# Mutations in a minibinder for the carrier domain of Tyrocidine synthase 3

Target, Tyrocidine synthase 3, carrier domain (Brevibacillus parabrevis): APRNEWEAKLAAIWESVLGVEPIGVHDHFFELGGHSLKAMHVISLLQRSFQVDVPLKVLFESPTIAGLAPLVAAAR
Starting binder, the first baseline: SPDLFGFDLNLDFFRFILRLDVLIARRLAARREGRERRAVIERFRRNLEEIYELARRQHDDPRYEEIYREAVRQL

Here is the predicted structure of the unmutated complex.
């Protein structure tokens, strides 16, 4: 379960993009059906919804919500 | 609009994301066998094809096909 504001926001985005519910914060994006196109969609939604710019590579390197959330928060 | 999510699939970026997809697909497939392995490979093959089709809408350059076919071969 999401443990803070950014984990909750990321879970909502991942659920929308991947079409999977619920998503645990330790679930792996690419094991859940993710790939580059869906990753691009996630990055776009972060920019559009929250004005946060995260390089695409970061999602590949930190592919769980728990790992990604602090990086997104720091990118604000 | 969800088509390209604001990304320009220029040649360098296209090469980059196809290489990442192949790497991820191989990593996931290495931990699997049989039907499960084939399902992972097919999922990524379909993604490569979709990205290629999107790139063709943005750019008319034969190098995209060459890059796409090579990525599929490596998958």
């Amino acid at each position: 379960a999401p443990r803070n504001e950014w984990e909750a926001k990321l879970a909502a985005i991942w659920e929308s993009v991947l079409g999977v519910e619920p998503i645990g914060v330790h679930d792996h994006f690419f094991e859940l059906g993710g790939h580059s196109l869906k990753a691009m969609h996630v990055i776009s939604l972060l920019q559009r919804s929250f004005q946060v710019d995260v390089p695409l590579k970061v999602l590949f390197e930190s592919p769980t919500i728990a790992g990604l959330a602090p990086l997104v928060a720091a990118a604000r | 609009s969800p088509d390209l999510f604001g990304f320009d699939l220029n040649l360098d970026f296209f090469r980059f994301i196809l290489r990442l997809d192949v790497l991820i697909a191989r990593r996931l497939a290495a931990r699997r066998e049989g039907r499960e392995r084939r399902a992972v490979i097919e999922r990524f093959r379909r993604n490569l094809e979709e990205i290629y089709e999107l790139a063709r809408r943005q750019h008319d350059d034969p190098r995209y096909e060459e890059i796409y076919r090579e990525a599929v071969r490596q998958l």

No assay stands behind any of this: the structures, and every effect on binding, are a model's predictions.

## p.Phe5Ser + p.Leu54Ile

Does p.Phe5Ser + p.Leu54Ile reduce the binder's affinity for the target? In the baseline, Phe5, in a loop, covers the target's Leu37, Met40, His41 and Ser44. Leu54, in helix 2, rests on Leu37.

Result: Yes, predicted affinity seems to decrease, and the baseline stays. Ser5 has no lasting contact and Ile54 only grazes Leu37, though binder Leu4 now meets His41. Serine is probably too small and polar to replace the phenylalanine's greasy cover.

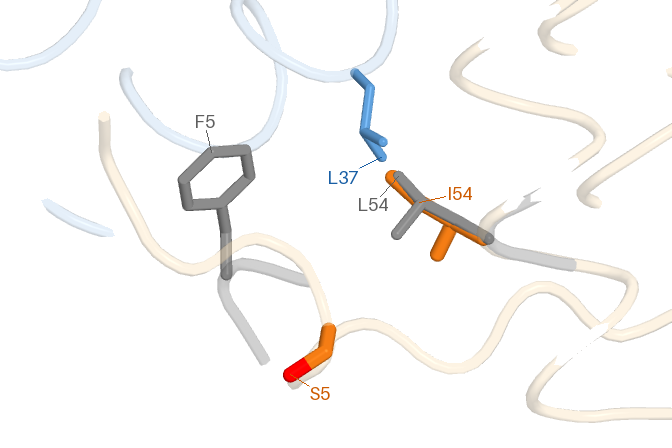
Close-up of p.Phe5Ser + p.Leu54Ile near target Leu37, with the old side chains in gray, the new ones in orange and the target in blue. Here and below, any dashes link polar atoms that lie close in one sampled model; the discussion ignores those that don't recur across predictions.

## p.Arg32Thr + p.Arg43Leu

What happens to binding of the target when the binder carries p.Arg32Thr + p.Arg43Leu? Arg32, in a loop, is only marginally in touch with the target's Glu31. Arg43, in helix 2, lies against Gly33 and hydrogen-bonds to the backbone of Gly33 and Gly34.

Result: Predicted binding probably stays level, so the baseline is kept. Thr32 touches nothing steadily, and Leu43 moves to Glu31. The pose shifts: binder Phe7 and Leu9 gain Leu37, while binder Arg31 loses its salt bridge with Glu31. The new nonpolar contacts may offset the lost polar ones.

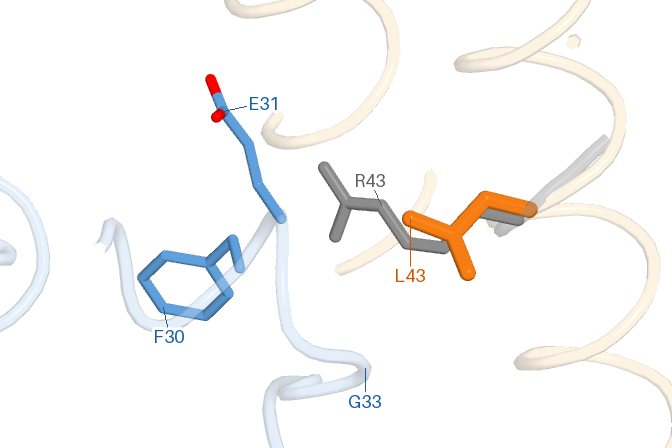
Close-up of p.Arg43Leu near target Phe30, Glu31 and Gly33, with the old binder laid onto the new pose.

## p.Phe5Ser + p.Ile17Leu

Would the p.Phe5Ser + p.Ile17Leu variant be a stronger or a weaker candidate for binding the target? Phe5 has the four contacts described above, and Ile17, in helix 1, sits on the target's Met40.

Result: Weaker, it seems, by the model's prediction; the baseline stays. Leu17 keeps Met40 and adds Ser36, and binder Ile51 reaches Leu37, but Ser5 again touches nothing steadily. The uncovered greasy patch is a likely cause, though the two mutations can't be separated here.

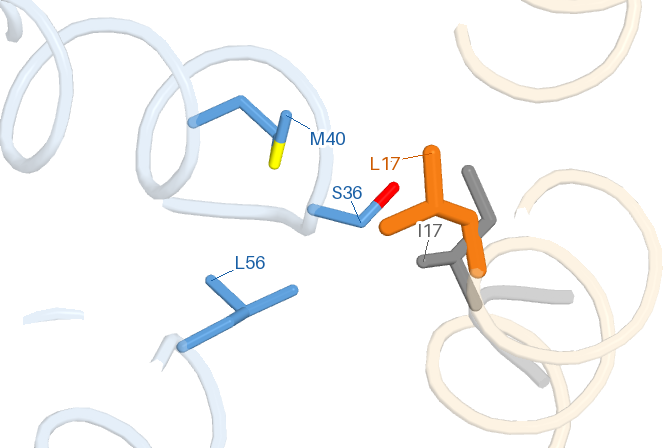
Close-up of p.Ile17Leu near target Ser36, Met40 and Leu56.

## p.Phe5Ser + p.Phe44Trp

True or false: relative to the baseline, p.Phe5Ser + p.Phe44Trp would favor binding to the target. Phe5 covers the same patch as before, and Phe44, in helix 2, lies against the target's His35.

Result: True, according to the prediction, and this mutant becomes the baseline, carrying Ser5 and Trp44 forward. Trp44 keeps His35 and adds Phe30. The pose shifts, bringing binder Leu4 onto Leu37 and Lys38, and Phe7 onto Leu37. Tryptophan's larger aromatic surface plausibly outweighs what Ser5 gives up.

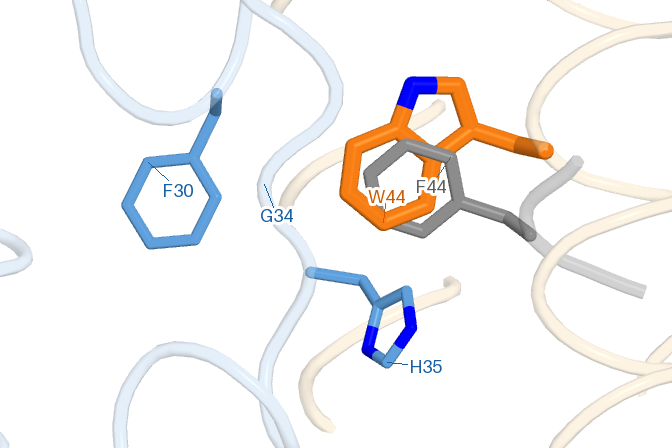
Close-up of p.Phe44Trp near target Phe30, Gly34 and His35.

## p.Phe13Tyr + p.Phe16Val + p.Ile17Val

Does p.Phe13Tyr + p.Phe16Val + p.Ile17Val improve binding, or is it a liability? All three positions are in helix 1. In the new baseline, Phe13 meets the target's Leu37 and Met40, Phe16 meets Leu56, and Ile17 meets Ser36.

Result: It's a serious liability, the model predicts, and the baseline stays. Tyr13 keeps only Met40, Val16 touches nothing steadily, and Val17 swaps Ser36 for Met40. Binder Phe7 and Leu9 also lose Leu37. The smaller valines probably cover less of the target, but the share of each mutation is unknown.

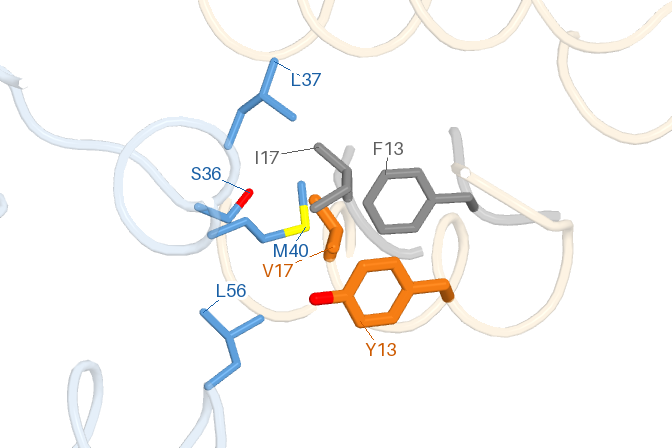
Close-up of p.Phe13Tyr and p.Ile17Val near target Ser36, Leu37, Met40 and Leu56.

## p.Phe13Ala + p.Asp21Gln + p.Arg32Leu

Does p.Phe13Ala + p.Asp21Gln + p.Arg32Leu reduce the binder's affinity for the target? Phe13 meets Leu37 and Met40. Asp21, in helix 1, hydrogen-bonds to both the side chain and the backbone of the target's Ser36. Arg32 now forms a salt bridge with Glu31.

Result: Yes, predicted affinity seems to fall a long way, and the baseline stays. The model settles on no reliable placement, so the new contacts can't be read. Losing an aromatic ring and two charges at once may be too much, with no way to apportion the blame.

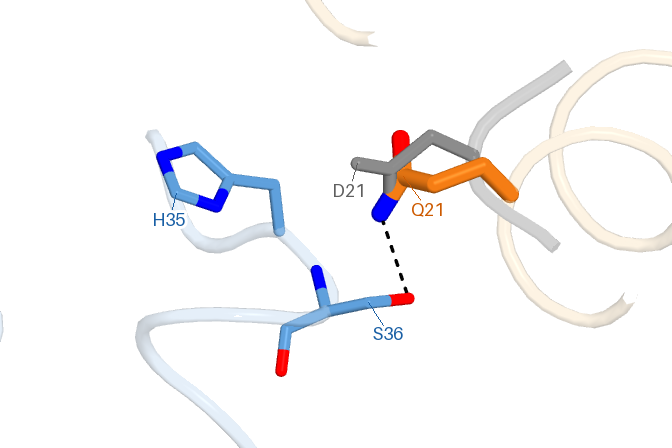
Close-up of p.Asp21Gln near target His35 and Ser36.

## p.Arg32Ala + p.Trp44Phe + p.Arg57Ala

What happens to binding of the target when the binder carries p.Arg32Ala + p.Trp44Phe + p.Arg57Ala? Arg32 has its salt bridge with Glu31, and Trp44 lies on Phe30 and His35. Arg57, in helix 2, has no steady contact.

Result: Predicted binding probably deteriorates badly, so the baseline stays. Ala32 and Ala57 touch nothing steadily, and Phe44 keeps His35 but loses Phe30. The pose shifts, and binder Phe7 leaves Leu37 and His41. The smaller ring at position 44 is a plausible contributor.

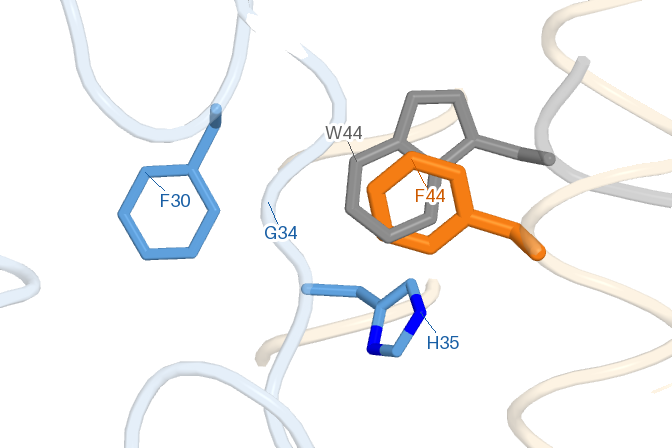
Close-up of p.Trp44Phe near target Phe30, Gly34 and His35.

## p.Asp21Leu + p.Trp44Arg

Would the p.Asp21Leu + p.Trp44Arg variant be a stronger or a weaker candidate for binding the target? Asp21 holds Ser36 by hydrogen bonds, while Trp44 covers Phe30 and His35.

Result: Much weaker, it seems from the prediction; the baseline stays. Again no trustworthy pose emerges. Leucine's side chain can't hydrogen-bond to Ser36, and arginine lacks tryptophan's aromatic surface, so either mutation could do harm.

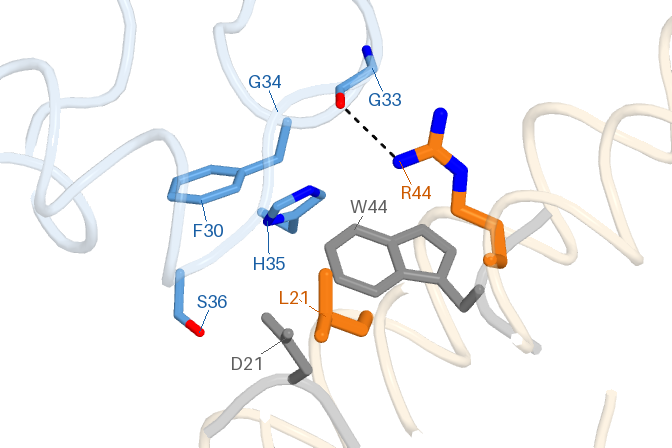
Close-up of p.Asp21Leu and p.Trp44Arg near target Phe30, Gly33, Gly34, His35 and Ser36.

## p.Phe13Met + p.Glu50Gly

True or false: relative to the baseline, p.Phe13Met + p.Glu50Gly would favor binding to the target. Phe13 meets Leu37 and Met40, and Glu50, in helix 2, hydrogen-bonds to the target's His35.

Result: False; the model predicts it would disfavor binding, and the baseline stays. Met13 keeps Met40 but not Leu37, and Gly50 has no steady contact, though binder Ile17 gains Met40. Methionine may be a poorer cover because it lacks the aromatic ring; glycine's part is unresolved.

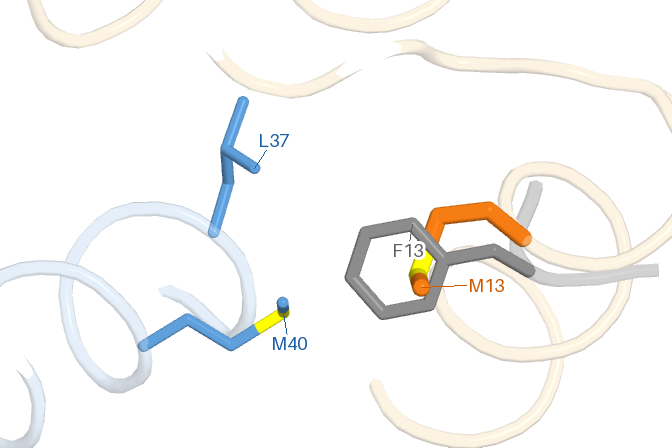
Close-up of p.Phe13Met near target Leu37 and Met40.

## p.Ile17Leu + p.Arg27Glu + p.Leu28Met

Does p.Ile17Leu + p.Arg27Glu + p.Leu28Met improve binding, or is it a liability? All three lie in helix 1. Ile17 touches Ser36, Arg27 has no steady contact, and Leu28 rests on the target's Phe30.

Result: It improves binding, the model predicts, and the mutant becomes the baseline with all three mutations carried forward. Leu17 touches Ser36 and Leu37 and makes a backbone hydrogen bond to Ser36. Met28 spans Phe30 and Glu31, perhaps helped by its longer side chain. Glu27 still touches nothing steadily, and the gain can't be assigned to one mutation.

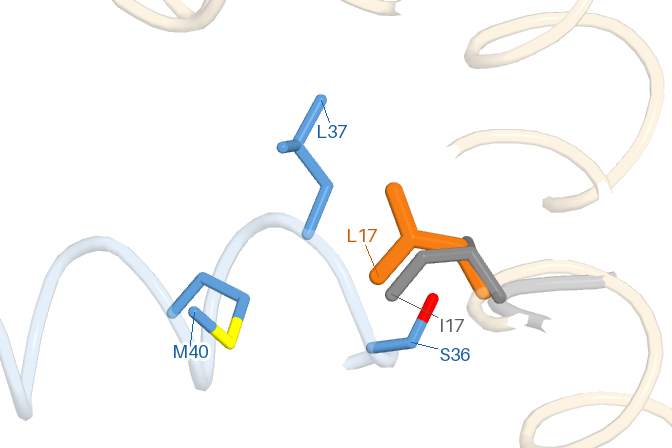
Close-up of p.Ile17Leu near target Ser36, Leu37 and Met40.

## p.Met28Arg + p.Ile51Ala

Does p.Met28Arg + p.Ile51Ala reduce the binder's affinity for the target? Met28 lies on Phe30 and Glu31, and Ile51, in helix 2, on His35 and Leu37.

Result: Yes, predicted affinity seems to drop heavily, and the baseline stays. Arg28 gains a salt bridge with Glu31 and a hydrogen bond to the target's His28, but leaves Phe30. Ala51 keeps only Leu37. The added polar contacts probably don't repay the lost nonpolar cover.

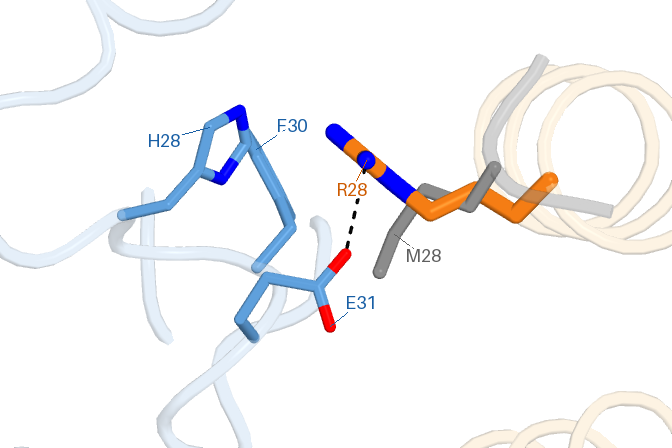
Close-up of p.Met28Arg near target His28, Phe30 and Glu31.

## p.Arg19Ala + p.Arg32Ala

What happens to binding of the target when the binder carries p.Arg19Ala + p.Arg32Ala? Arg19, in helix 1, has no steady contact, and Arg32 forms the salt bridge with Glu31.

Result: Predicted binding probably stays level, so the baseline is kept. Neither alanine touches the target steadily. The salt bridge seems to add little here, perhaps because its charges are well served by water when apart.

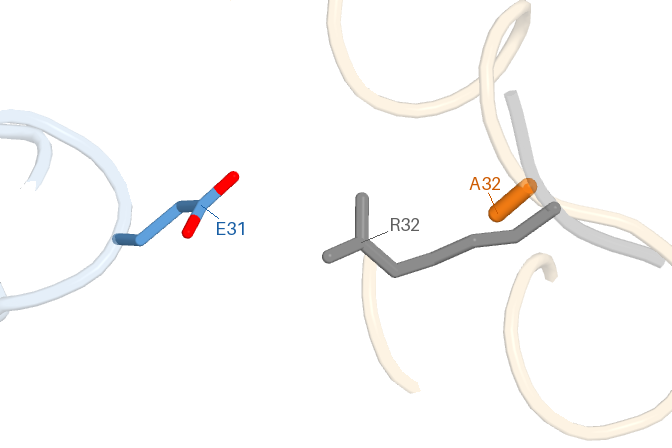
Close-up of p.Arg32Ala near target Glu31.

## p.Asp3Asn + p.Leu9Asp + p.Arg32Lys

Would the p.Asp3Asn + p.Leu9Asp + p.Arg32Lys variant be a stronger or a weaker candidate for binding the target? Asp3 and Leu9, both in loops, have slight contact with His41 and Leu37 respectively. Arg32 pairs with Glu31.

Result: Weaker, it seems from the prediction; the baseline stays. None of the new residues holds a steady contact, not even Lys32. Binder Leu4 loses His41, and Phe7 loses Met40 and His41. A charged Asp9 may sit poorly beside this greasy surface.

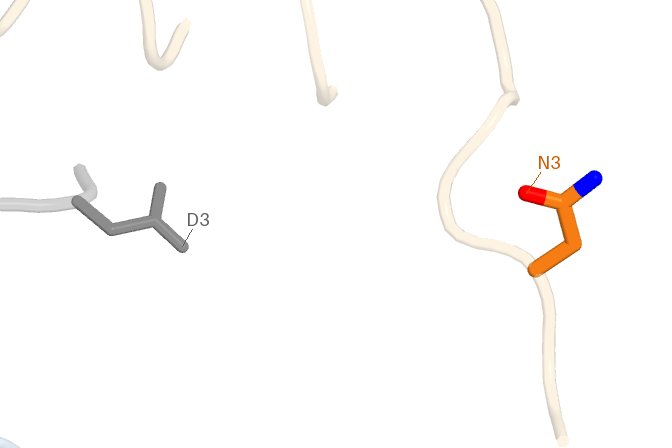
Close-up of p.Asp3Asn, with the old binder laid onto the new pose and no target residue close enough to be drawn.

## p.Leu17His + p.Ile51Trp

True or false: relative to the baseline, p.Leu17His + p.Ile51Trp would favor binding to the target. Leu17 engages Ser36 and Leu37, and Ile51 lies on His35 and Leu37.

Result: False; it would strongly disfavor binding, the model predicts, and the baseline stays. Yet His17 adds a side-chain hydrogen bond to Ser36 and reaches Met40, though it leaves Leu37, and Trp51 gains a hydrogen bond to His35. Binder Phe16 loses Leu56 and Glu50 loses His35. The contacts don't fully explain the size of the fall; tryptophan's bulk may disturb its neighbors.

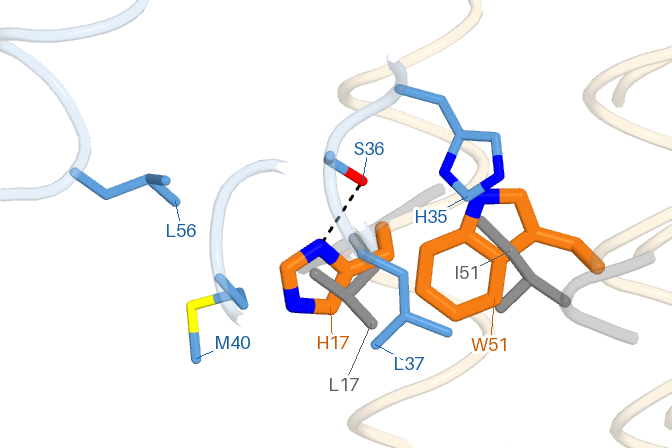
Close-up of p.Leu17His + p.Ile51Trp near target His35, Ser36, Leu37, Met40 and Leu56.

## p.Leu4Ile + p.Phe7Arg + p.Leu17Arg

Does p.Leu4Ile + p.Phe7Arg + p.Leu17Arg improve binding, or is it a liability? Leu4 and Phe7, both in loops, share Leu37 and His41; Leu4 also meets Lys38, and Phe7 meets Met40. Leu17 engages Ser36 and Leu37.

Result: It's a severe liability in the prediction, and the baseline stays. The model offers no dependable pose. Two positive charges placed against a largely nonpolar patch are a likely problem.

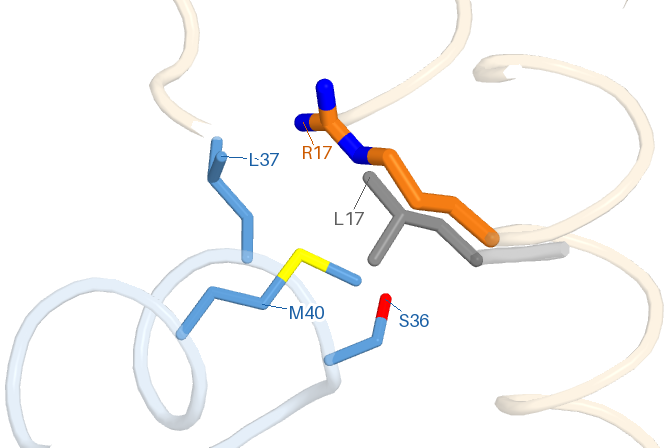
Close-up of p.Leu17Arg near target Ser36, Leu37 and Met40.

## p.Pro2Glu + p.Leu17His

Does p.Pro2Glu + p.Leu17His reduce the binder's affinity for the target? Pro2, in a loop, lightly brushes Ser16 and Val17 of the target, while Leu17 engages Ser36 and Leu37.

Result: No, predicted affinity seems steady, and the baseline is kept. Glu2 moves to Leu45. His17 keeps the contacts of Leu17, adds Met40 and gains a side-chain hydrogen bond to Ser36. That polar contact may make up for leucine's lost greasy surface.

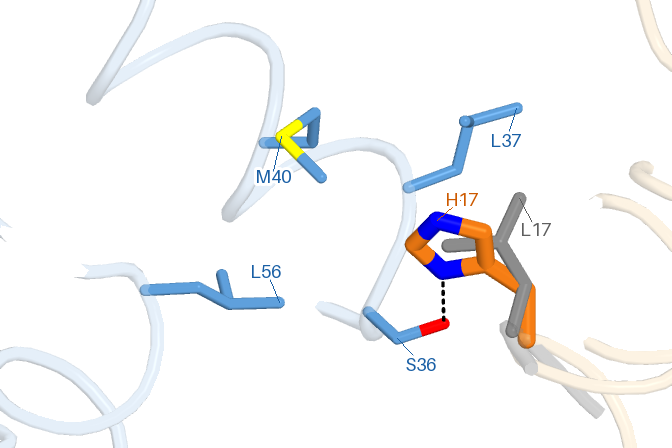
Close-up of p.Leu17His near target Ser36, Leu37, Met40 and Leu56.

## p.Glu50Ser + p.Leu54Asp

What happens to binding of the target when the binder carries p.Glu50Ser + p.Leu54Asp? Glu50 hydrogen-bonds to His35, and Leu54 has only a faint contact with Leu37.

Result: Predicted binding probably stays level, so the baseline is kept. Ser50 loses the hydrogen bond, and Asp54 is as marginal as the leucine was. Binder Leu4 gains Leu45 and Leu9 gains Leu37, nonpolar contacts that may compensate.

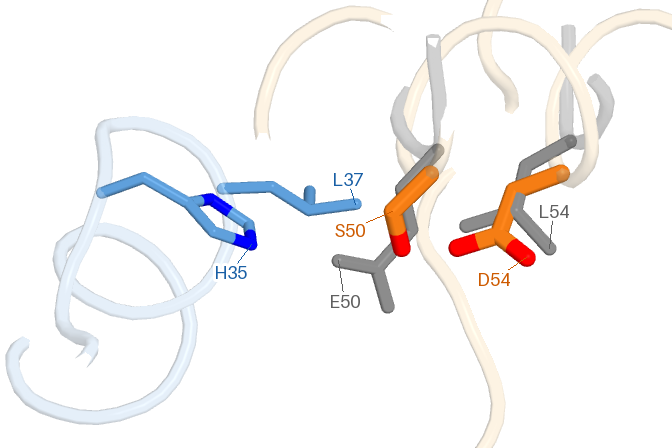
Close-up of p.Glu50Ser + p.Leu54Asp near target His35 and Leu37.

## p.Pro2Asn + p.Asp21Glu + p.Arg32Glu

Would the p.Pro2Asn + p.Asp21Glu + p.Arg32Glu variant be a stronger or a weaker candidate for binding the target? Pro2 has its light contact, Asp21 its hydrogen bonds to Ser36, and Arg32 its salt bridge with Glu31.

Result: Weaker, it seems from the prediction; the baseline stays. Glu21 keeps both kinds of hydrogen bond to Ser36 and adds His35, and Asn2 remains peripheral. Glu32 has no steady contact, and Trp44 loses His35. Glu32 may repel the target's Glu31, since both are negative.

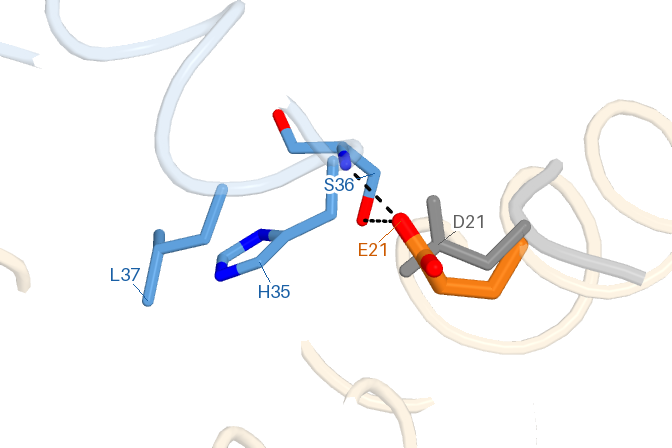
Close-up of p.Asp21Glu near target His35, Ser36 and Leu37.

## The final design

The overall best is the last baseline: the starting binder with p.Phe5Ser + p.Ile17Leu + p.Arg27Glu + p.Leu28Met + p.Phe44Trp. It is predicted to bind better than the start.

Final binder: SPDLSGFDLNLDFFRFLLRLDVLIAREMAARREGRERRAVIERWRRNLEEIYELARRQHDDPRYEEIYREAVRQL

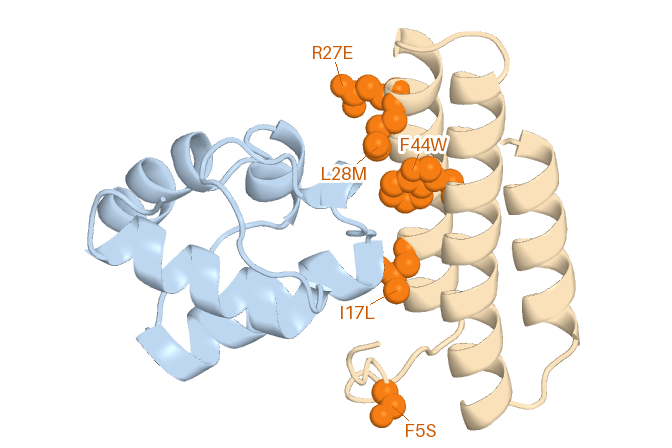
The whole final complex, with the target in pale blue, the binder in pale orange and the side chains that differ from the start as orange spheres.

## What does this target want from a binder?

The predictions favor a nonpolar surface with a few well-placed polar contacts. Leu4, Phe7 and Phe13 cover the target's Leu37, Met40 and His41 between them, and mutants that put arginine at 7, or alanine, methionine or tyrosine at 13, all fare worse, though always alongside other mutations. Phe5 touches the same patch, yet Ser5 is acceptable once Trp44 is present.

Position 44 favors a large aromatic side chain, to lie on Phe30 and His35. Position 28 favors a nonpolar one that reaches Phe30; arginine there comes with a large predicted loss, despite its salt bridge. Position 51 appears to suit a mid-sized nonpolar residue, since alanine and tryptophan both appear in much weaker mutants.

At position 17, leucine is part of the best design, and histidine is tolerated in one pairing but not in another. Arginine and valine there appear only in much weaker mutants. Position 21 favors an acid that hydrogen-bonds to Ser36: glutamine and leucine accompany large losses, and glutamate a smaller one.

The edges matter less. Arg32 can become alanine without a predicted cost in one mutant, so its salt bridge looks dispensable, but a negative charge facing Glu31 is best avoided. Glu50 and Leu54 also tolerate a joint change. Because every mutant combines mutations, these lessons are leanings, best tested one mutation at a time.